Q: The target is the histidine-containing phosphotransfer protein of Rubroshorea leprosula, or possibly one domain of it.

Target sequence: MANNREALNNRLIALISSMEQEGMVDHRLAEARDLKEIISPFFFAELIPTFSSDAFNTLRELTAALAKTDLDFHQLAELCIKIRGSTSCIGACRMADACVRLSQAIDARSKEECMSAFEILKNEYLALYEKLDKIVELERMILSHETDD

Starting minibinder: EREKLTKKALKLLVSVAEFLSKIAKIVEKKLLEELKEEEEEEDDDGDTDEEDKEEEEEEKEKMKKKFKEFAEKILLELIEELLEEAERLEEQ

Here is the predicted structure of the unmutated complex.
Amino acid sequence: MANNREALNNRLIALISSMEQEGMVDHRLAEARDLKEIISPFFFAELIPTFSSDAFNTLRELTAALAKTDLDFHQLAELCIKIRGSTSCIGACRMADACVRLSQAIDARSKEECMSAFEILKNEYLALYEKLDKIVELERMILSHETDD
Amino acid sequence: EREKLTKKALKLLVSVAEFLSKIAKIVEKKLLEELKEEEEEEDDDGDTDEEDKEEEEEEKEKMKKKFKEFAEKILLELIEELLEEAERLEEQ
Repeated sequence: MANNREALNNRLIALISSMEQEGMVDHRLAEARDLKEIISPFFFAELIPTFSSDAFNTLRELTAALAKTDLDFHQLAELCIKIRGSTSCIGACRMADACVRLSQAIDARSKEECMSAFEILKNEYLALYEKLDKIVELERMILSHETDD
Repeated sequence: EREKLTKKALKLLVSVAEFLSKIAKIVEKKLLEELKEEEEEEDDDGDTDEEDKEEEEEEKEKMKKKFKEFAEKILLELIEELLEEAERLEEQ
């Protein structure tokens, strides 16, 4: 029976809704998923892992940049802008707020404030990633059922 | 002050465009792979060149147009947020 696909889809919708209620994401995440009907069936399943991977790599670069004795604030600003951009695209508003806080610390050229803001950003990414990992698992399962005819 | 905010805004918009362009390329590749698989499975009567290519081009153009509309929506929403940020800074 095709009810597995419907049940999986309802679980995925409920997960996104709970993330909105918690304030982790806004309307843009659900809207991005709706684009699978408009752009491509694969859009959401490629968007989310690509974001997660790019964000992780940028956070690793930020970690390395902040470990230097003499901080390169230009490099920090470029990395912060990069992760803020992709974070905004998926509607991860709580993580995006953490990016803005880091940007303000970079503008202030304060290593202490940068370290504090970056720790918060890392924690927001980890919380978000836990949910996004489940989202991708569900979306891929749904896609495999859509070809079951 | 305003010049600094404008430069950051432009860099942020470029960053968004680069990310979305990356997604568009990945999605386009997946779509073309699916269309190629359909050709190999269903129609091997030798009529795979002209009509199939025309359909493939139409699907690519349709996808590009819709992705462009999405990108424009995201960029416009981001611009609105940046204008609100600039307004708050002027009130200080």

A: All structures and outcomes here are computed, so the rankings reflect predicted interfaces, with no measured affinity behind them.

Q: How does Lys22Gln/Glu34Val, in the binder's first helix, compare with the start?

A: It ranks about the same. Gln22 still rests against target Thr50 and replaces the salt bridge to target Asp54 with a hydrogen bond, so a neutral polar group seems adequate there. Val34 touches target Phe42, as the glutamate does. The starting design remains the current lead.

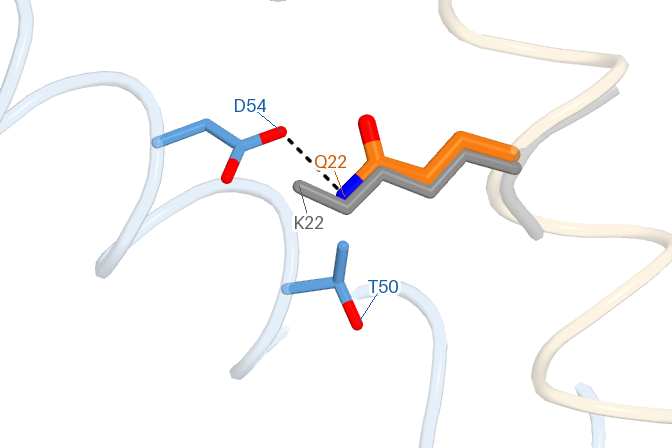
Lys22Gln beside target Thr50 and Asp54, with the old side chain in gray, the new one in orange and target residues in blue. The close-ups each come from a single predicted structure, whose polar contacts are dashed; the text follows the consensus of the predictions, so the two can differ.

Q: What about Lys25Gln/Ile26Val, in the same helix?

A: The prediction is essentially unchanged, and neither mutation is kept. Binder position 25 has no steady contact with the target as either residue. Val26 is a carbon smaller than isoleucine but still reaches target Glu46.

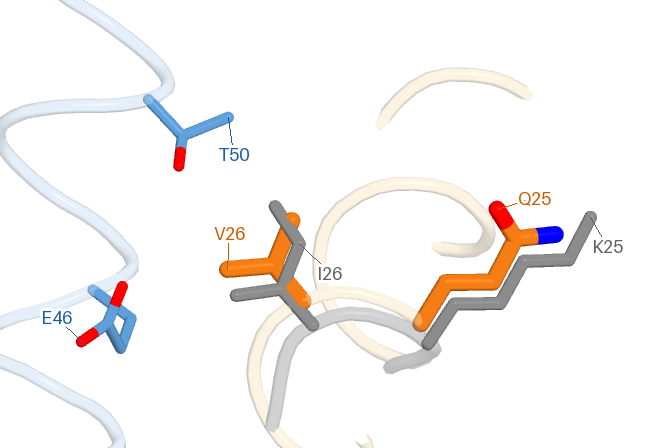
Ile26Val and Lys25Gln with target Glu46 and Thr50.

Q: And Ser15Asn/Ile26Met/Glu85Phe, which involves both helices?

A: This mutant is expected to be a much weaker binder. Ser15 hydrogen-bonds to the backbone of target Lys82, whereas Asn15 only leans against that residue. Met26 shifts from target Glu46 to Thr50. Phe85 gives up a salt bridge with target Arg84 for contact with target Val100, and binder Lys73 loses its bridge to target Glu31. The lost polar pairings are a plausible cause, though no single mutation can be blamed.

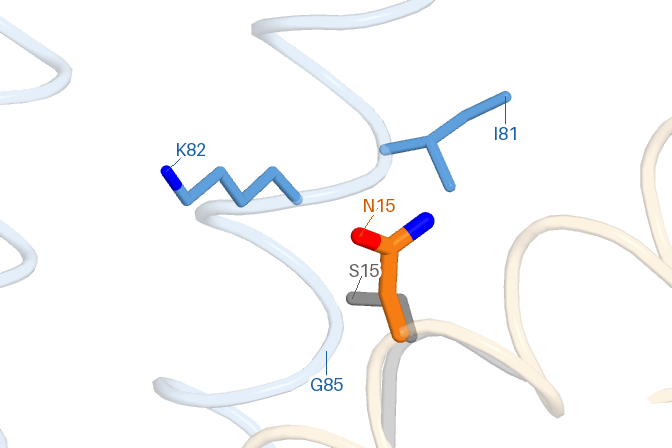
Ser15Asn with target Ile81, Lys82 and Gly85.

Q: What happens with Val16Ala/Glu34Arg in the first helix?

A: It comes out ahead in the prediction and becomes the current lead. Val16 touches target Gly85 and Cys89, while Ala16 touches only Gly85. Glycine has no side chain, so a small residue opposite it may let the helices sit closer. Arg34 keeps the contact with target Phe42. Binder Ser15 takes over from Leu12 against target Ile81, and binder Met63 reaches target Ile39. Either mutation could be responsible for the gain.

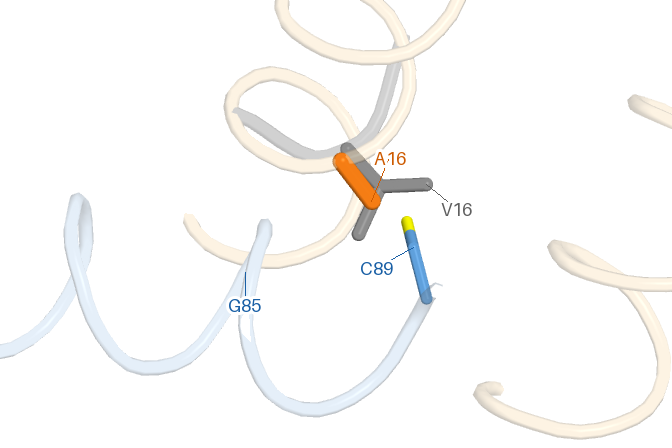
Val16Ala with target Gly85 and Cys89.

Q: How does Glu77Gly/Glu81Ile fare in the second helix?

A: It ranks lower, so the current lead stands. Both glutamates form salt bridges with target Arg28, although Glu77 also lies near target Glu31 and Glu81 near target Asp26. Gly77 has no steady contact, and Ile81 only grazes target Arg28 and Arg84. Leaving Arg28 without these partners probably costs more than relieving the repulsion saves, and glycine may also loosen the helix.

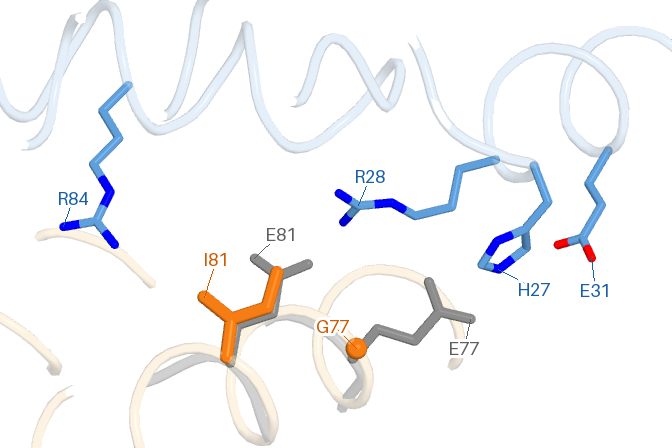
Glu77Gly and Glu81Ile with target His27, Arg28, Glu31 and Arg84.

Q: What does Leu12Ala/Ala16Ser do to the first helix?

A: It makes a poorer predicted binder and is dropped. Leu12 lies against target Arg84, while the short Ala12 only brushes target Ile81 and Gly85. Ser16 stays on Gly85 and adds a hydrogen bond to its backbone. That bond may not make up for the missing nonpolar bulk at position 12, or the hydroxyl may itself be unwelcome in a close fit.

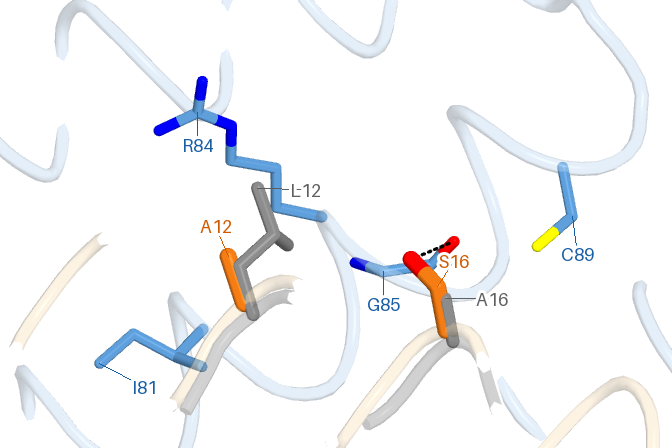
Ala16Ser and Leu12Ala with target Ile81, Arg84, Gly85 and Cys89.

Q: And Leu12Ile/Lys66Ala, with a mutation in each helix?

A: This one is expected to be a stronger binder, and it takes over as the current lead. Ile12 keeps leucine's contact with target Arg84 and adds target Ile81, which binder Lys8 now touches too. Ala66 meets target Ile38 and Ile39, where the lysine meets only Ile38. Both changes plausibly improve nonpolar contact, although their shares cannot be separated. The gain comes despite binder Glu77 losing its bridge to target Arg28.

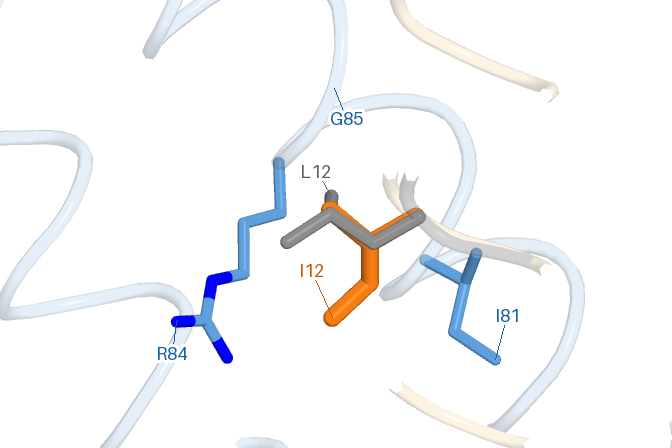
Leu12Ile with target Ile81, Arg84 and Gly85.

Q: What is the result of Ala16Gly/Phe19Leu, midway along the first helix?

A: It falls far behind in the prediction. Phe19 sits among target Leu47, Thr50, Phe51, Ser86 and Cys89, and the smaller Leu19 no longer reaches Cys89. Gly16 makes only glancing contact around target Gly85, and binder Leu20 loses Cys89 as well. Together the mutations probably leave the middle of the interface underfilled, with glycine perhaps weakening the helix too.

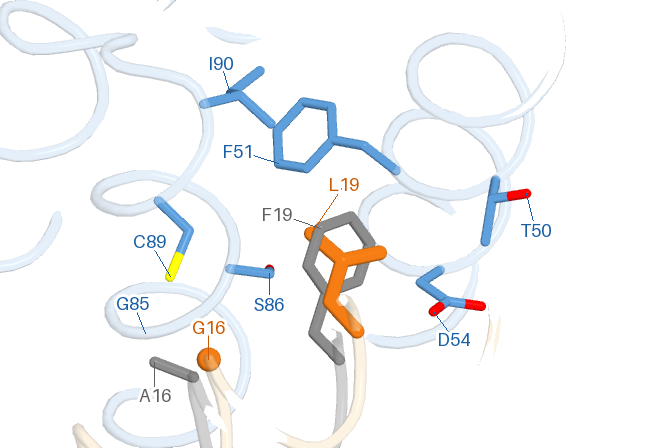
Phe19Leu and Ala16Gly with target Thr50, Phe51, Asp54, Gly85, Ser86, Cys89 and Ile90.

Q: How about Ile26Val/Glu37Arg/Glu38Arg, further along that helix?

A: It ranks level with the current lead, which stays. Val26 holds on to target Glu46 but loses the contact isoleucine now makes with target Thr50. Binder positions 37 and 38 have no steady target contact before or after, which probably explains why the charge reversals go unnoticed.

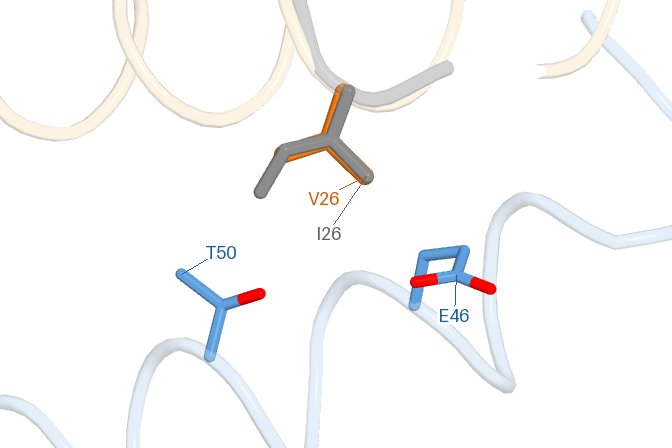
Ile26Val with target Glu46 and Thr50.

Q: Where does Glu37Arg/Asp43Arg/Ile74Val land?

A: In about the same place, so it is not adopted. Binder positions 37 and 43, the latter in the loop, make no lasting contact with either charge. In the second helix, Ile74 touches target Arg28 and Cys89, and Val74 retains only Cys89, apparently at little cost.

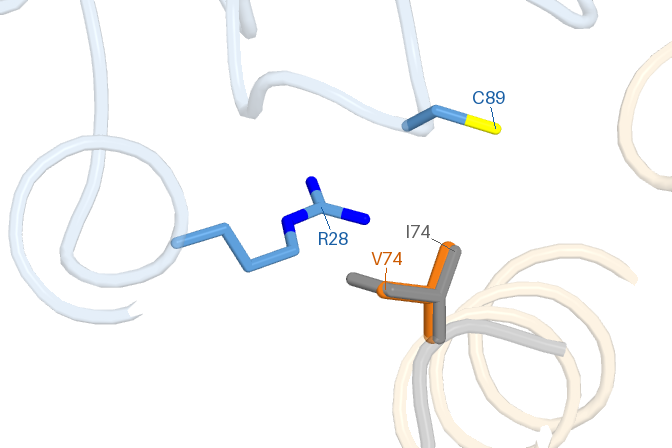
Ile74Val with target Arg28 and Cys89.

Q: What comes of Ile12Phe/Glu81Ile?

A: The ranking shows no real change, and the current lead stays. Phe12 leaves target Ile81 but spreads over target Arg84, Gly85 and Ser88, so there seems to be room for a ring. Ile81 on the binder loses both the bridge to target Arg28 and the repulsion from target Asp26, while binder Glu77 resumes its pairing with Arg28. Set beside Glu77Gly/Glu81Ile, this suggests that either glutamate may be enough to partner the arginine.

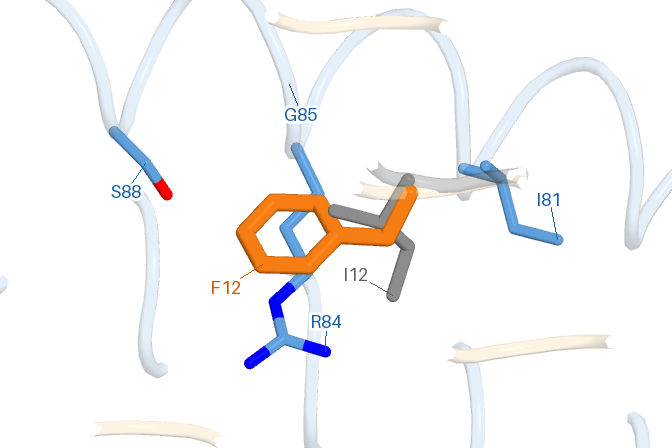
Ile12Phe with target Ile81, Arg84, Gly85 and Ser88.

Q: And Ala66Lys/Ile74Glu in the second helix?

A: It is expected to be a weaker binder and is set aside. Lys66 touches target Ile38 and Ile39 just as alanine does, but brings a charge to that nonpolar patch. Glu74 forms no salt bridge with target Arg28 and only skims it, Ser88 and Cys89. Binder Phe70 also loses target Ala32. Losing the isoleucine's nonpolar contact is a likely cost, though the returning lysine may contribute.

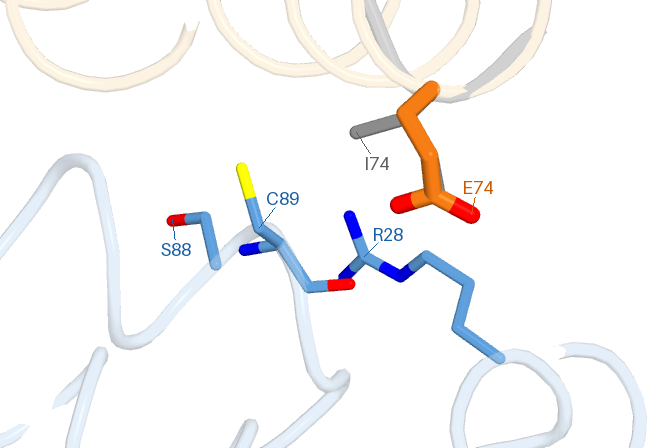
Ile74Glu with target Arg28, Ser88 and Cys89.

Q: How does Phe19Tyr/Ile74Tyr compare?

A: It ranks below the current lead. Tyr19 keeps phenylalanine's contacts, adds target Ile90 and hydrogen-bonds to the backbone of target Leu47. Tyr74 stays against target Arg28 and Cys89 and bonds to the backbone of Arg28 and Ala32. Binder Ser15 loses target Ile81, but otherwise the contacts do not explain the drop. Burying hydroxyls or fitting in extra bulk may cost more than the new bonds repay.

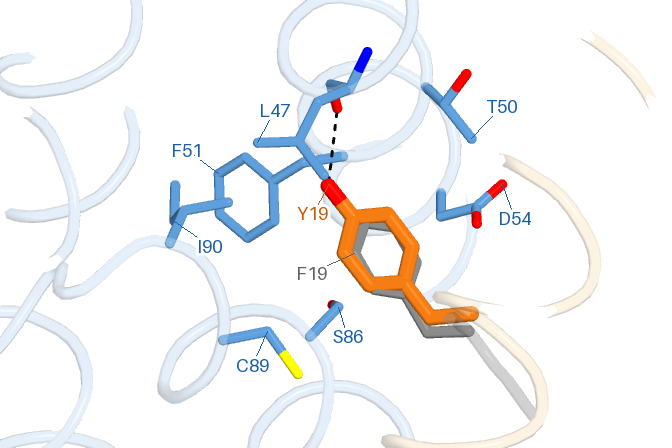
Phe19Tyr with target Leu47, Thr50, Phe51, Asp54, Ser86, Cys89 and Ile90.

Q: What about Ile12Val/Lys30Leu in the first helix?

A: It comes out even in the prediction and is not kept. Val12 preserves the contacts with target Ile81 and Arg84. Leu30 exchanges lysine's salt bridge with target Glu46 for a place against target Ser40, Phe42 and Phe43, whose rings suit a nonpolar partner. Binder Phe19 loses target Thr50, Ala66 loses target Ile39 and Val27 gains it, so the changes may simply cancel.

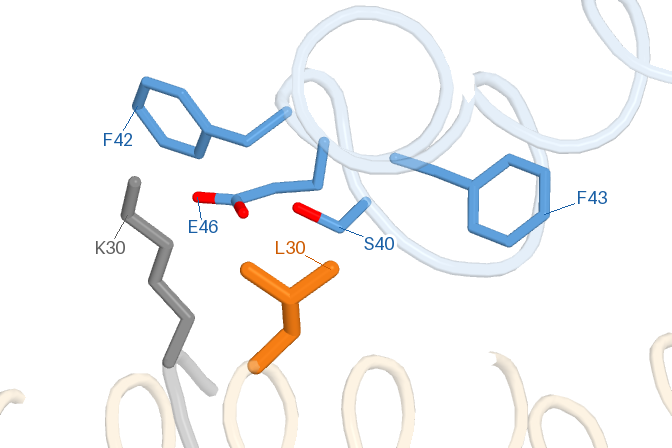
Lys30Leu with target Ser40, Phe42, Phe43 and Glu46.

Q: How does Glu59Met/Ile74Val do in the second helix?

A: It is neither a better nor a poorer predicted binder, so the current lead holds. Binder position 59 has no steady target contact with either side chain. Val74 again gives up target Arg28 and stays on Cys89.

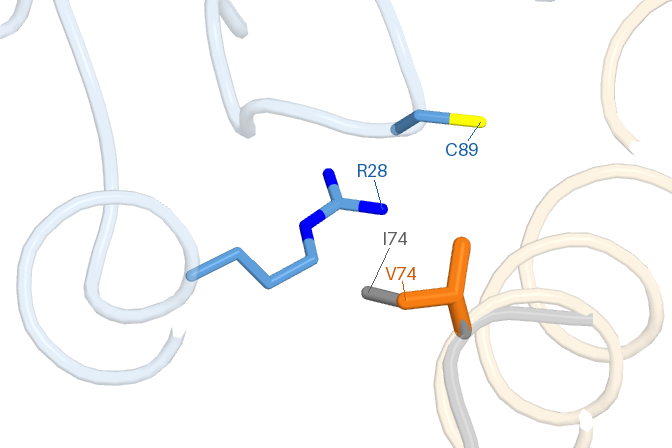
Ile74Val beside target Arg28 and Cys89.

Q: And Val27Ala/Lys30Val/Met63Ala, across both helices?

A: This mutant ranks higher and becomes the current lead. Ala27 adds target Ile39 to valine's contact with target Phe43. Val30 leaves the Glu46 salt bridge for target Ser40, Phe42 and Phe43, and Ala63 touches Ile39 as methionine does. Binder Leu31 now reaches Ile39, and Arg34 hydrogen-bonds to the backbone of target Ile38. Binder Phe19 gains target Ile90 while losing Leu47 and Thr50.

Smaller side chains may let the binder settle closer around Ile39. Leu30 reaches the same residues as Val30 in a mutant that shows no gain, so those contacts alone may not explain the result.

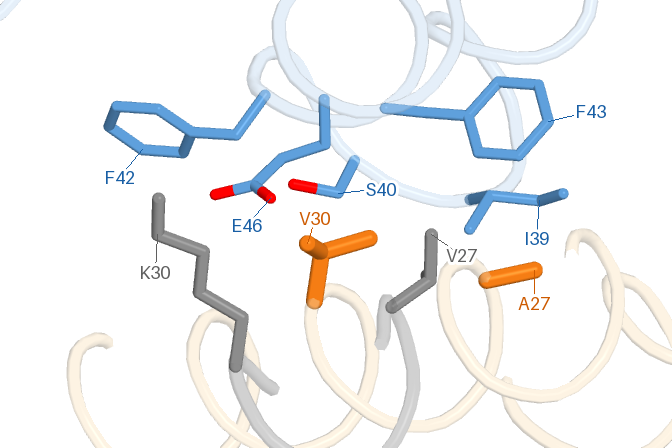
Lys30Val and Val27Ala with target Ile39, Ser40, Phe42, Phe43 and Glu46.

Q: What does Glu39Ile/Ile74Val change?

A: The rank hardly moves, and the mutant is not adopted. Binder position 39, in the first helix, has no steady target contact as either residue. In this background Val74 reaches both target Arg28 and Cys89, just like isoleucine.

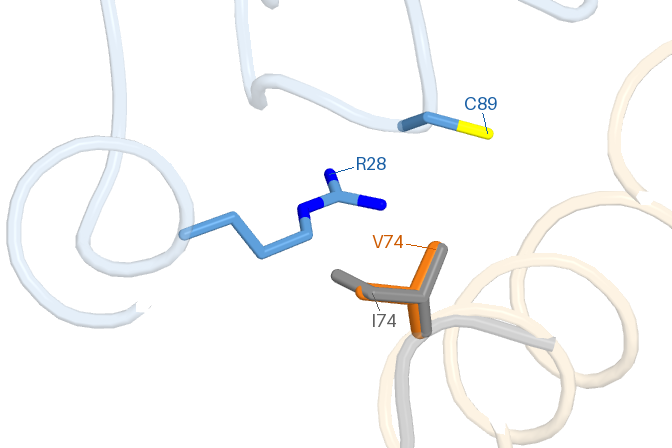
Ile74Val near target Arg28 and Cys89.

Q: And Glu38Arg/Ile74Val?

A: It ranks alongside the current lead without replacing it. Binder position 38 again makes no lasting contact, and Val74 keeps target Arg28 and Cys89. Valine and isoleucine appear interchangeable there.

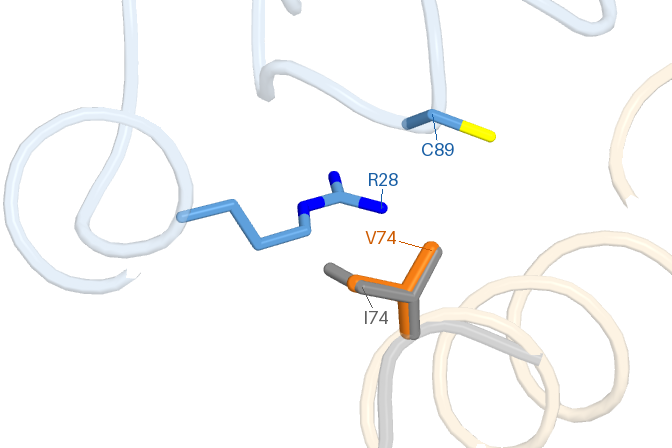
Ile74Val shown with target Arg28 and Cys89.

Q: Which design is best overall?

A: The one carrying Leu12Ile/Val16Ala/Val27Ala/Lys30Val/Glu34Arg/Met63Ala/Lys66Ala. It is a far better predicted binder than the start, and its interface is modelled with confidence.

Final sequence: EREKLTKKALKILVSAAEFLSKIAKIAEKVLLERLKEEEEEEDDDGDTDEEDKEEEEEEKEKAKKAFKEFAEKILLELIEELLEEAERLEEQ

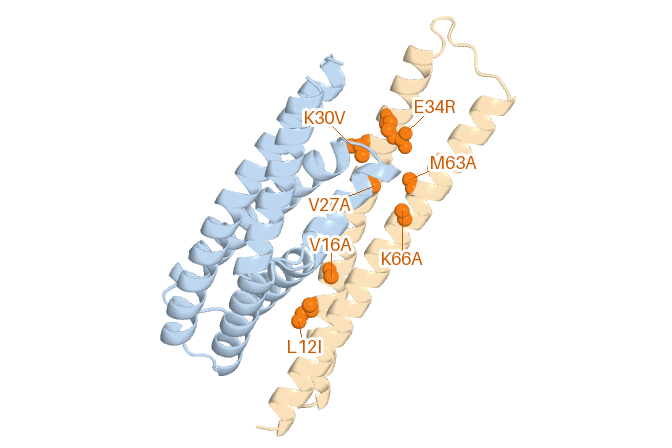
The final complex, with the target in pale blue, the binder in pale orange and side chains that differ from the start as orange spheres.

Q: What does this target want from a binder?

A: The predictions favor a closely fitted nonpolar core, though the evidence comes from mutations made in combination. Binder position 19 suits phenylalanine, among target Phe51, Ser86, Cys89 and Ile90, and position 16 suits alanine, opposite target Gly85. Position 12 takes isoleucine, valine or phenylalanine against target Arg84, and position 74 takes isoleucine or valine against target Cys89.

Around target Ile38, Ile39, Phe42 and Phe43, they favor small nonpolar residues: alanine at binder positions 27, 63 and 66, and valine at 30. Binder Ile23 and Phe67, never varied, also cover Phe43.

Polar contacts complete the interface. Binder Ser15 and Arg34 hydrogen-bond to the target backbone, Glu77 and Glu81 pair with target Arg28, and Glu85 pairs with target Arg84. Binder Lys8, Lys11, Lys22, Lys29 and Lys73 meet acidic target residues.

The combinations to avoid are those that shrink positions 12 or 19 to alanine and leucine respectively, put glycine or serine at 16, bring tyrosine to 19 and 74, charge 66 and 74, remove both glutamates facing Arg28, or replace Ser15 and Glu85 together. Changes at positions that do not reach the target bring no predicted gain.